# Fitting an antibody to molybdopterin-guanine dinucleotide biosynthesis protein B

A largely helical surface that mixes hydrophobic side chains, charges and exposed backbone poses a chemical problem: a binder must cover the greasy parts while compensating any polar group it takes from water. Here an antibody Fv faced such a site on molybdopterin-guanine dinucleotide biosynthesis protein B from an uncultured Oscillibacter species. All structures and outcomes were computed, and none was measured.

Target: MAEVYVFAAWSGTGKTAYLEKLIFCLGQLGLTAAVVKHDVHGLALDRPGKDSRRLFQAGAEATAVVCGGEVLLHRRDEPTLEEVLALLPPADLVLVEGFKASCYPKIAIYRAASGKPLAAEPEECLAVVTDTVLDVSCPQFPLDEPAALAAFLAARHSGG

Starting antibody: VH: EVQLQQSGPGLVKPSQTLSLTCAISGDSITALLASWNWIRQSPSRGLEWLGRTLVYSGERNDYAVSVKSRITINPDTSKNQFSLQLNSVTPEDTAVYYCARSALEVLGNGGVLHSDVWGQGTMVTVSS VL: QAVVTQPASVSGSPGQSITISCTGTSSNPLIIEYASWYQQHPGKAPKLIIYEVSKRASGISYRFSGSKSGNTASLTISGLQAEDEANYYCSSFDRGQSFGGGTKVTVL

Here is the predicted structure of the unmutated complex.
Amino acid sequence: MAEVYVFAAWSGTGKTAYLEKLIFCLGQLGLTAAVVKHDVHGLALDRPGKDSRRLFQAGAEATAVVCGGEVLLHRRDEPTLEEVLALLPPADLVLVEGFKASCYPKIAIYRAASGKPLAAEPEECLAVVTDTVLDVSCPQFPLDEPAALAAFLAARHSGG
Amino acid sequence: EVQLQQSGPGLVKPSQTLSLTCAISGDSITALLASWNWIRQSPSRGLEWLGRTLVYSGERNDYAVSVKSRITINPDTSKNQFSLQLNSVTPEDTAVYYCARSALEVLGNGGVLHSDVWGQGTMVTVSS
Amino acid sequence: QAVVTQPASVSGSPGQSITISCTGTSSNPLIIEYASWYQQHPGKAPKLIIYEVSKRASGISYRFSGSKSGNTASLTISGLQAEDEANYYCSSFDRGQSFGGGTKVTVL
Repeated sequence: MAEVYVFAAWSGTGKTAYLEKLIFCLGQLGLTAAVVKHDVHGLALDRPGKDSRRLFQAGAEATAVVCGGEVLLHRRDEPTLEEVLALLPPADLVLVEGFKASCYPKIAIYRAASGKPLAAEPEECLAVVTDTVLDVSCPQFPLDEPAALAAFLAARHSGG
Repeated sequence: EVQLQQSGPGLVKPSQTLSLTCAISGDSITALLASWNWIRQSPSRGLEWLGRTLVYSGERNDYAVSVKSRITINPDTSKNQFSLQLNSVTPEDTAVYYCARSALEVLGNGGVLHSDVWGQGTMVTVSS
Repeated sequence: QAVVTQPASVSGSPGQSITISCTGTSSNPLIIEYASWYQQHPGKAPKLIIYEVSKRASGISYRFSGSKSGNTASLTISGLQAEDEANYYCSSFDRGQSFGGGTKVTVL
């Protein structure tokens, strides 16, 4: 069963860039990852599937684009996090952005220059990723060392 | 000091199975931040990663697509060693075979997996 | 397919500096971000010299340095010496370890 981690961060903290590197490091450690993002601003499909976007807007219940070892499925739905998780192919980890009310372990990403507080209550956090030392009791990982968090997650996955 | 010692026959007939063993000293095959790899080298293909075993991750194996249908890598935690089996070999499988440890460098430097210890190499010729 | 490419050969005179390039074959910048370099003398196993672009492996001379710019990692050997004559391989990860084709360094 996939291990699910919710990443909490304000905009401007570099969450996407961090997760990109984290996923790469996890892959080097032999762990596969899937990503779930809750985007409250709607879906933007810029280039791939341009014709399928028009067909979807015309009322199609779903469109699917298959190309070069990839598939994009676009459908009308309002799923729960659990329902989205059930749709994912098998993966060792699922990294979630959003779904703030979930009960899954939470990892907060903090950048002092953002001027914003920690994006989750310290007591809710399994760990924090940060560019400065925070007054929290959970483990803290450097923002510029995604391999450190990857190793931590790998140890938890191995049953450690 | 970590050392890898290879053993196995250097001549294999076509259609048979190539089998090699890599013994580990100075480290445990169950080391949390390590994976155990087989890599081969030939003039036509250069260095080619074949696969790895990650015992720390529930005895997980990853194989290169090019050999995935024919390869098996087996860890043996009781003997602190791992093996390579490559089935249905052809002359194109003639190469020097290496085992290697890939370690994650985590503390202070933020590293990722790199192959820092290599076995001595085993020349395997596939010929009738 | 290899995820990185290298020139087939580079040469230099003793005391000079030479640079070997390693260019990603895809637009994924992480391929180069985590590149490693190996030195291999004839008849010997490859030896790790640089990892994570610029970090020297234990016991490796400061004459070896690594850098990156855009989609290219570079290995520089300064103060070129006869023993530097070897093959040099760039390596990265893409669902498995991948090696470049190697660069033969000749010391003139």

HC and LC mark the antibody's heavy and light chains; unmarked residues belong to the target. Numbering runs sequentially along each chain. Each round was compared with the reference, the best design so far.

## Round 1: Tyrosine in place of HC Arg52

HC Arg52, in CDR-H2, hydrogen-bonded to the backbone of Gly27 and Gln28. Modeling suggested that tyrosine here greatly loosened binding.

The variant could not be placed reliably. Tyrosine probably could not reproduce the bonds made by arginine's flexible, donor-rich side chain.

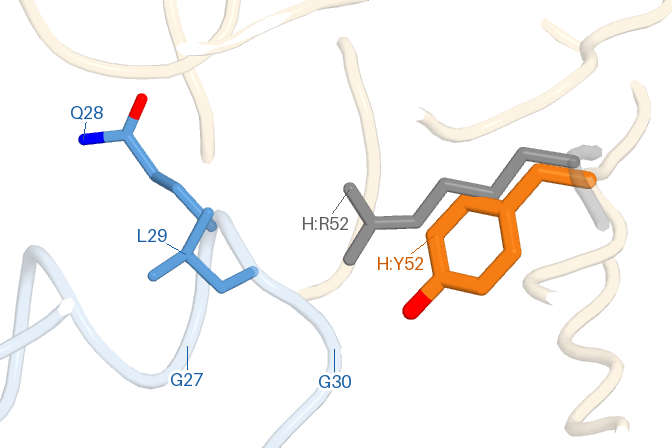
Tyrosine (orange) in place of HC Arg52 (gray), with target residues Gly27 to Gly30 (blue). These views use one predicted model apiece and draw its polar contacts as dashes; a bond that most other predictions lack is treated as absent in the text.

## Round 2: Isoleucine in place of HC Gly110

HC Gly110, in CDR-H3, grazed Glu145 and Ala147. Swapping in isoleucine was predicted to leave binding about as strong.

Isoleucine rested against Ala147 and Ala148, perhaps gaining only enough to offset lost flexibility. Glycine stayed.

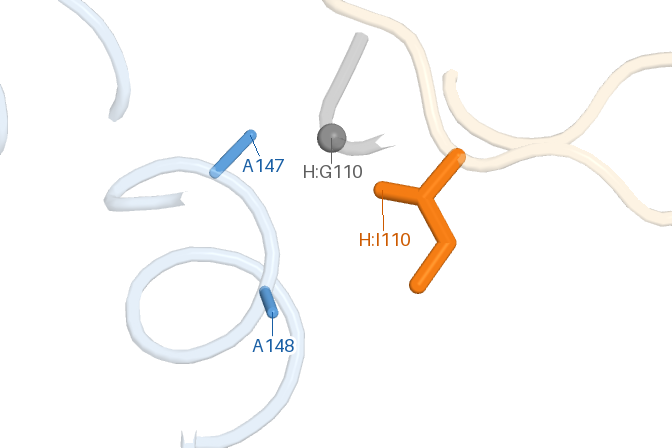
Isoleucine in place of HC Gly110, superimposed, with Ala147 and Ala148.

## Round 3: Phenylalanine in place of LC Tyr34

LC Tyr34, in CDR-L1, lay against Phe24 and Cys25. Given phenylalanine, the variant was expected to surpass the reference in binding, and it became the new reference.

The ring now also reached Lys21. Glu145 gained a salt bridge with LC Lys55 but came near the like-charged LC Glu52, while HC Leu113 left Leu29. Removing the hydroxyl may have made the ring easier to bury.

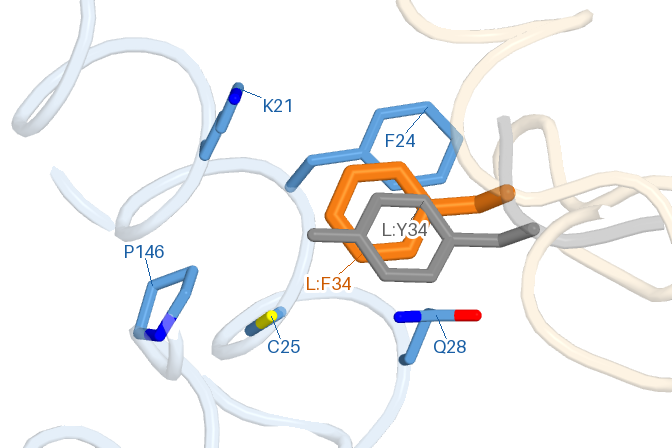
Phenylalanine in place of LC Tyr34, with Lys21, Phe24 and Cys25.

## Round 4: Phenylalanine in place of HC Gly111, alanine in place of LC Phe93

HC Gly111, in CDR-H3, brushed Ala147, while LC Phe93, in CDR-L3, covered Phe24, Gly27 and Gln28. Modeling suggested that phenylalanine and alanine, respectively, together loosened binding severely.

No dependable pose emerged. Crowding in CDR-H3, loss of the LC ring, or both could have been responsible.

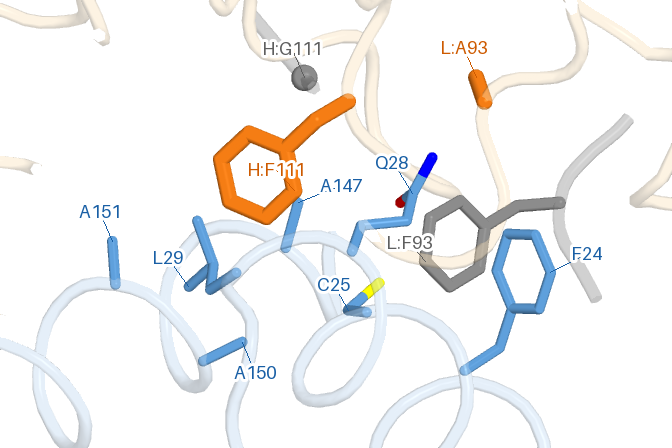
Phenylalanine in place of HC Gly111 and alanine in place of LC Phe93, with Phe24, Gln28 and Ala147.

## Round 5: Tyrosine in place of HC Arg52

In the updated reference, HC Arg52 still bonded to the Gly27 and Gln28 backbone. Swapping in tyrosine was again predicted to give a far weaker binder.

Tyrosine merely skimmed Gly30, although HC Leu113 gained contact with Gln28. This supported the inference that arginine's hydrogen bonds mattered.

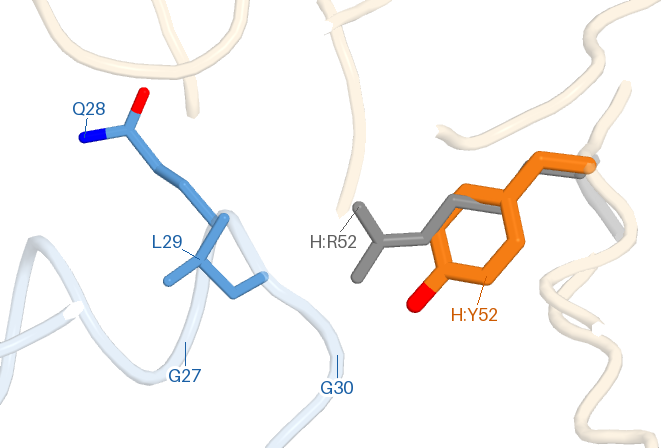
Tyrosine in place of HC Arg52, with Gly27 to Gly30.

## Round 6: Glutamine in place of LC Phe34, alanine in place of LC Ser92

LC Phe34 met Lys21, Phe24 and Cys25, while LC Ser92, in CDR-L3, scarcely reached Phe24. Given glutamine and alanine, respectively, the variant was expected to fall far short of the reference in binding.

Its placement was uncertain. A polar amide plausibly suited this greasy patch poorly, but neither change was tested alone.

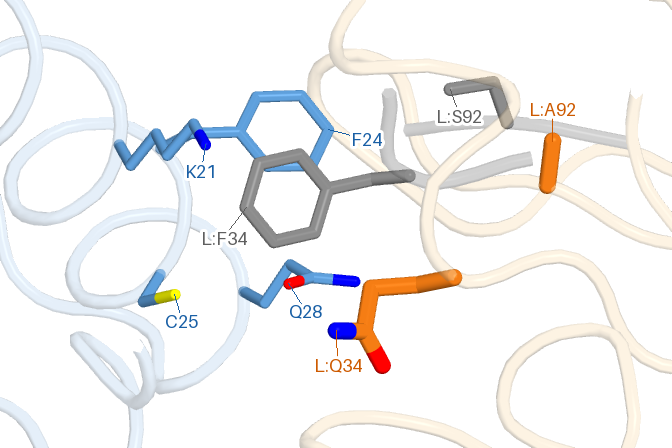
Glutamine in place of LC Phe34 and alanine in place of LC Ser92, with Lys21, Phe24 and Cys25.

## Round 7: Proline in place of HC Gly108

HC Gly108, in CDR-H3, had no lasting contact with the target. The modeled complex suggested that proline tightened binding, and the change was carried forward.

Proline made no steady contact either, so contacts did not explain the gain. Its ring restricts the backbone and may have steadied the loop.

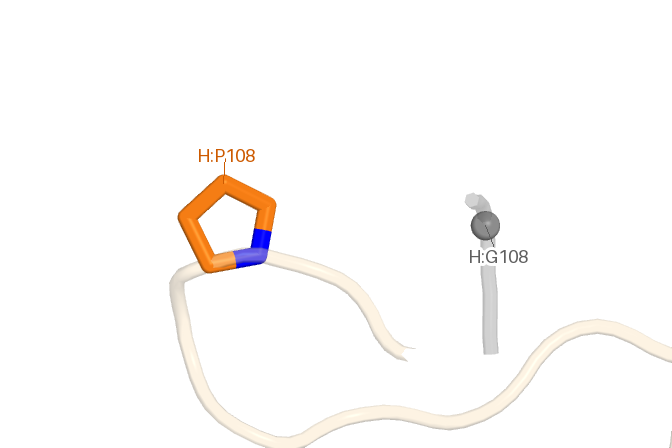
Proline in place of HC Gly108, superimposed, with no target residue close enough to draw.

## Round 8: Glutamate in place of HC Val106

HC Val106, in CDR-H3, lightly touched Ala151. Swapping in glutamate was predicted to leave a much weaker binder.

Glutamate found no stable partner on the target. HC Leu104 gained contact with Ala151, and HC Val112 lost Ala148. The loop may have shifted, though these small differences hardly explained so large an effect.

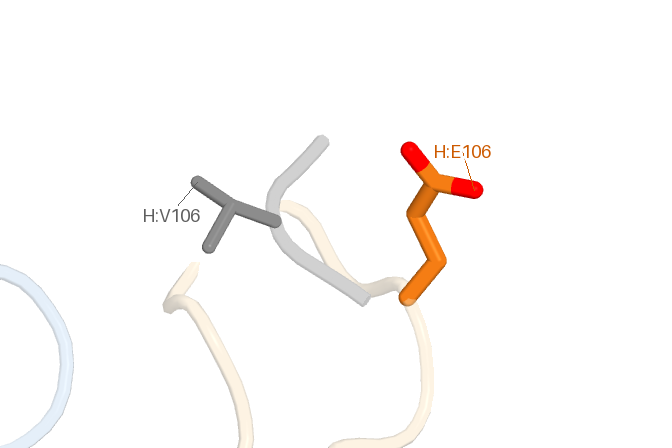
Glutamate in place of HC Val106, superimposed, with no target residue close enough to draw.

## Round 9: Leucine in place of LC Phe34

LC Phe34 spanned Lys21, Phe24 and Cys25. Given leucine, the variant was expected to bind far less well than the reference.

Leucine reached only Phe24. Glu145 parted from LC Lys55 and LC Glu52, and HC Val112 left Ala148. Hydrophobicity alone seemed insufficient without a broad, flat ring.

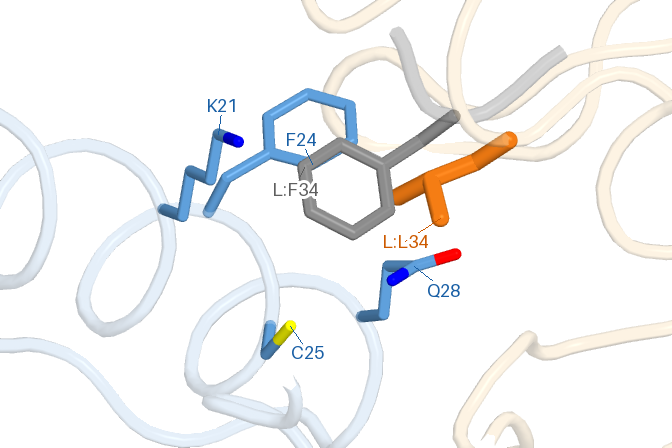
Leucine in place of LC Phe34, with Lys21, Phe24 and Cys25.

## Round 10: Isoleucine in place of HC Leu104, tryptophan in place of HC Val112

In CDR-H3, HC Leu104 touched Leu29, and HC Val112 touched Ala147 and Ala148. The modeled complex suggested that isoleucine and tryptophan, respectively, together loosened binding.

Isoleucine kept Leu29, while tryptophan met Leu29, Ala147 and Ala151. HC Leu33 lost Ala151, possibly displaced by the bulky ring, though either change could have contributed.

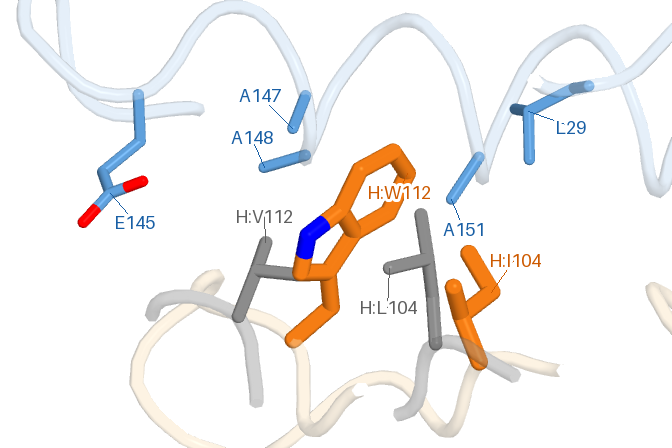
Isoleucine in place of HC Leu104 and tryptophan in place of HC Val112, with Leu29, Ala147 and Ala151.

## Round 11: Glutamate in place of LC Leu30

LC Leu30, in CDR-L1, nestled against Glu20, Lys21 and Phe24. Swapping in glutamate was predicted to produce a far weaker binder.

That packing vanished, and the new carboxylate sat near Glu20, probably adding repulsion.

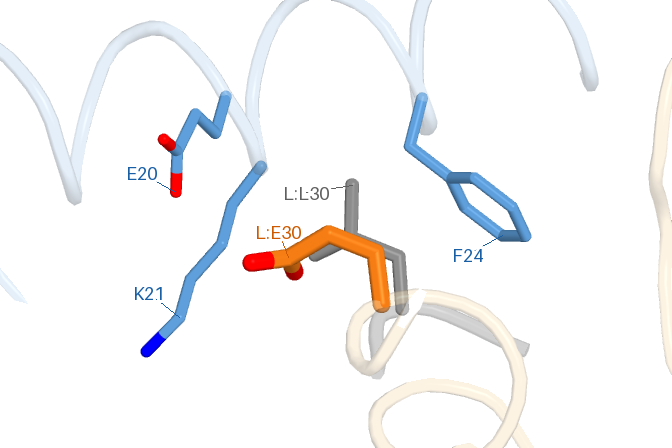
Glutamate in place of LC Leu30, with Glu20, Lys21 and Phe24.

## Round 12: Glycine in place of LC Leu30

The reference still held LC Leu30 against Glu20, Lys21 and Phe24. Given glycine, the variant was expected to trail far behind in binding.

Glycine made no steady contact, LC Phe93 lost Phe24 and Gly27, and LC Glu52 left Glu145. Since glycine added no charge, lost hydrophobic packing was the likely thread linking both replacements.

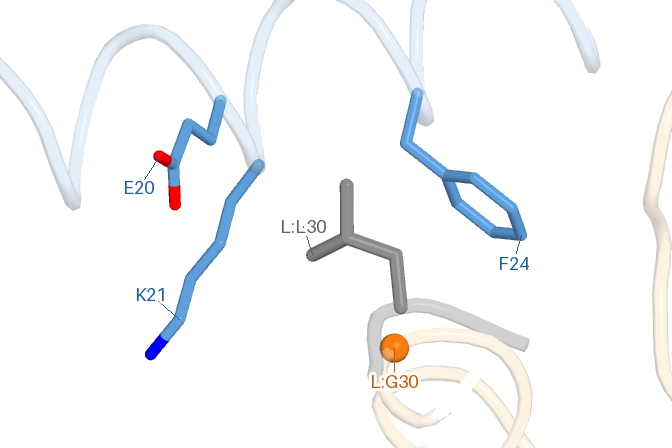
Glycine in place of LC Leu30, with Glu20, Lys21 and Phe24.

## Round 13: Phenylalanine in place of HC Gly110

HC Gly110 now skirted Pro142, Glu145 and Ala148. The modeled complex suggested that phenylalanine left binding essentially unchanged, and the reference stood.

The ring lay on Glu145, Ala147 and Ala148. HC Leu104 traded Leu29 for Ala151, HC Val112 traded Ala148 for Gln28 and Leu29, and LC Glu52 left Glu145. As with isoleucine, extra contact here apparently offered little.

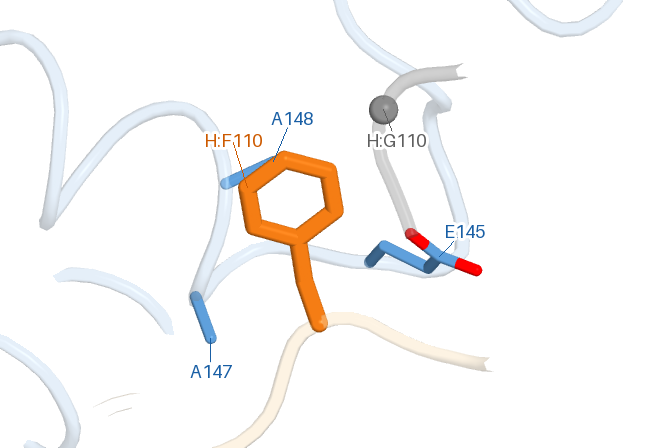
Phenylalanine in place of HC Gly110, superimposed, with Glu145, Ala147 and Ala148.

## Round 14: Glutamate in place of HC Val106, glutamine in place of HC His114

In CDR-H3, HC Val106 grazed Ala151, and HC His114 had no persistent target contact. Swapping in glutamate and glutamine, respectively, was predicted to give a stronger binder, and both were kept.

Glutamine hydrogen-bonded to the Gln28 backbone, while glutamate still lacked a target partner. HC Leu107 gained Pro142 and Glu145, and HC Leu104 moved from Leu29 to Ala151. HC Arg60 lost its bond to the Gly30 backbone, and HC Val112 left Ala148. Because glutamate alone had fared badly on the same reference, glutamine probably drove the gain, perhaps by anchoring the loop.

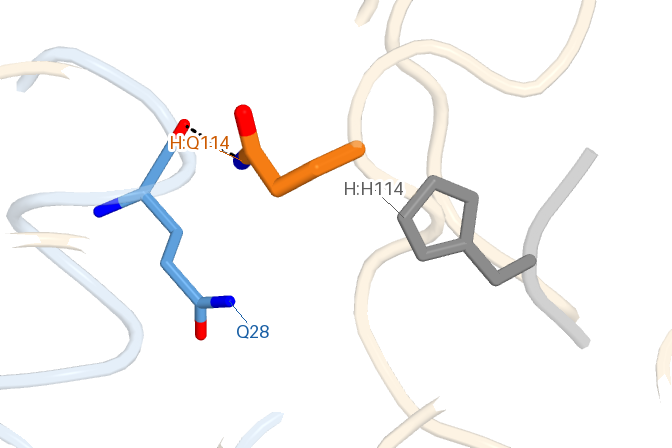
Glutamine in place of HC His114, superimposed, with Gln28.

## What the predictions favored

The best design combined LC Phe34, HC Glu106, HC Pro108 and HC Gln114. It had a confidently modeled interface and was predicted to bind far better than the start.

Final antibody: VH: EVQLQQSGPGLVKPSQTLSLTCAISGDSITALLASWNWIRQSPSRGLEWLGRTLVYSGERNDYAVSVKSRITINPDTSKNQFSLQLNSVTPEDTAVYYCARSALEELPNGGVLQSDVWGQGTMVTVSS VL: QAVVTQPASVSGSPGQSITISCTGTSSNPLIIEFASWYQQHPGKAPKLIIYEVSKRASGISYRFSGSKSGNTASLTISGLQAEDEANYYCSSFDRGQSFGGGTKVTVL

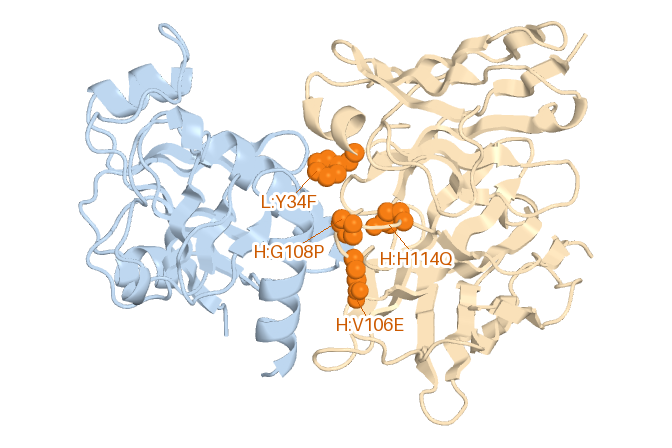
The final complex, with the target pale blue, the antibody pale orange and changed side chains as orange spheres.

Around Phe24, the predictions favored hydrophobic cover: leucine at LC 30 and an aromatic ring, preferably phenylalanine, at LC 34. LC Phe93 completed that patch, though it was never changed alone. The backbone at Gly27 and Gln28 suited hydrogen-bonding side chains, namely HC Arg52 and HC Gln114. Aliphatic HC residues 32, 33, 104, 107 and 112 covered Leu29 and the alanine-rich helix, while salt bridges joined HC Arg60 to Asp92, LC Glu33 to Lys21 and LC Lys55 to Glu145. Proline was favored at HC 108 despite making no steady contact.

Bulk at HC 110 brought no predicted benefit. The predictions argued against tyrosine at HC 52, glutamate or glycine at LC 30, leucine at LC 34, and glutamate at HC 106 without the accompanying glutamine.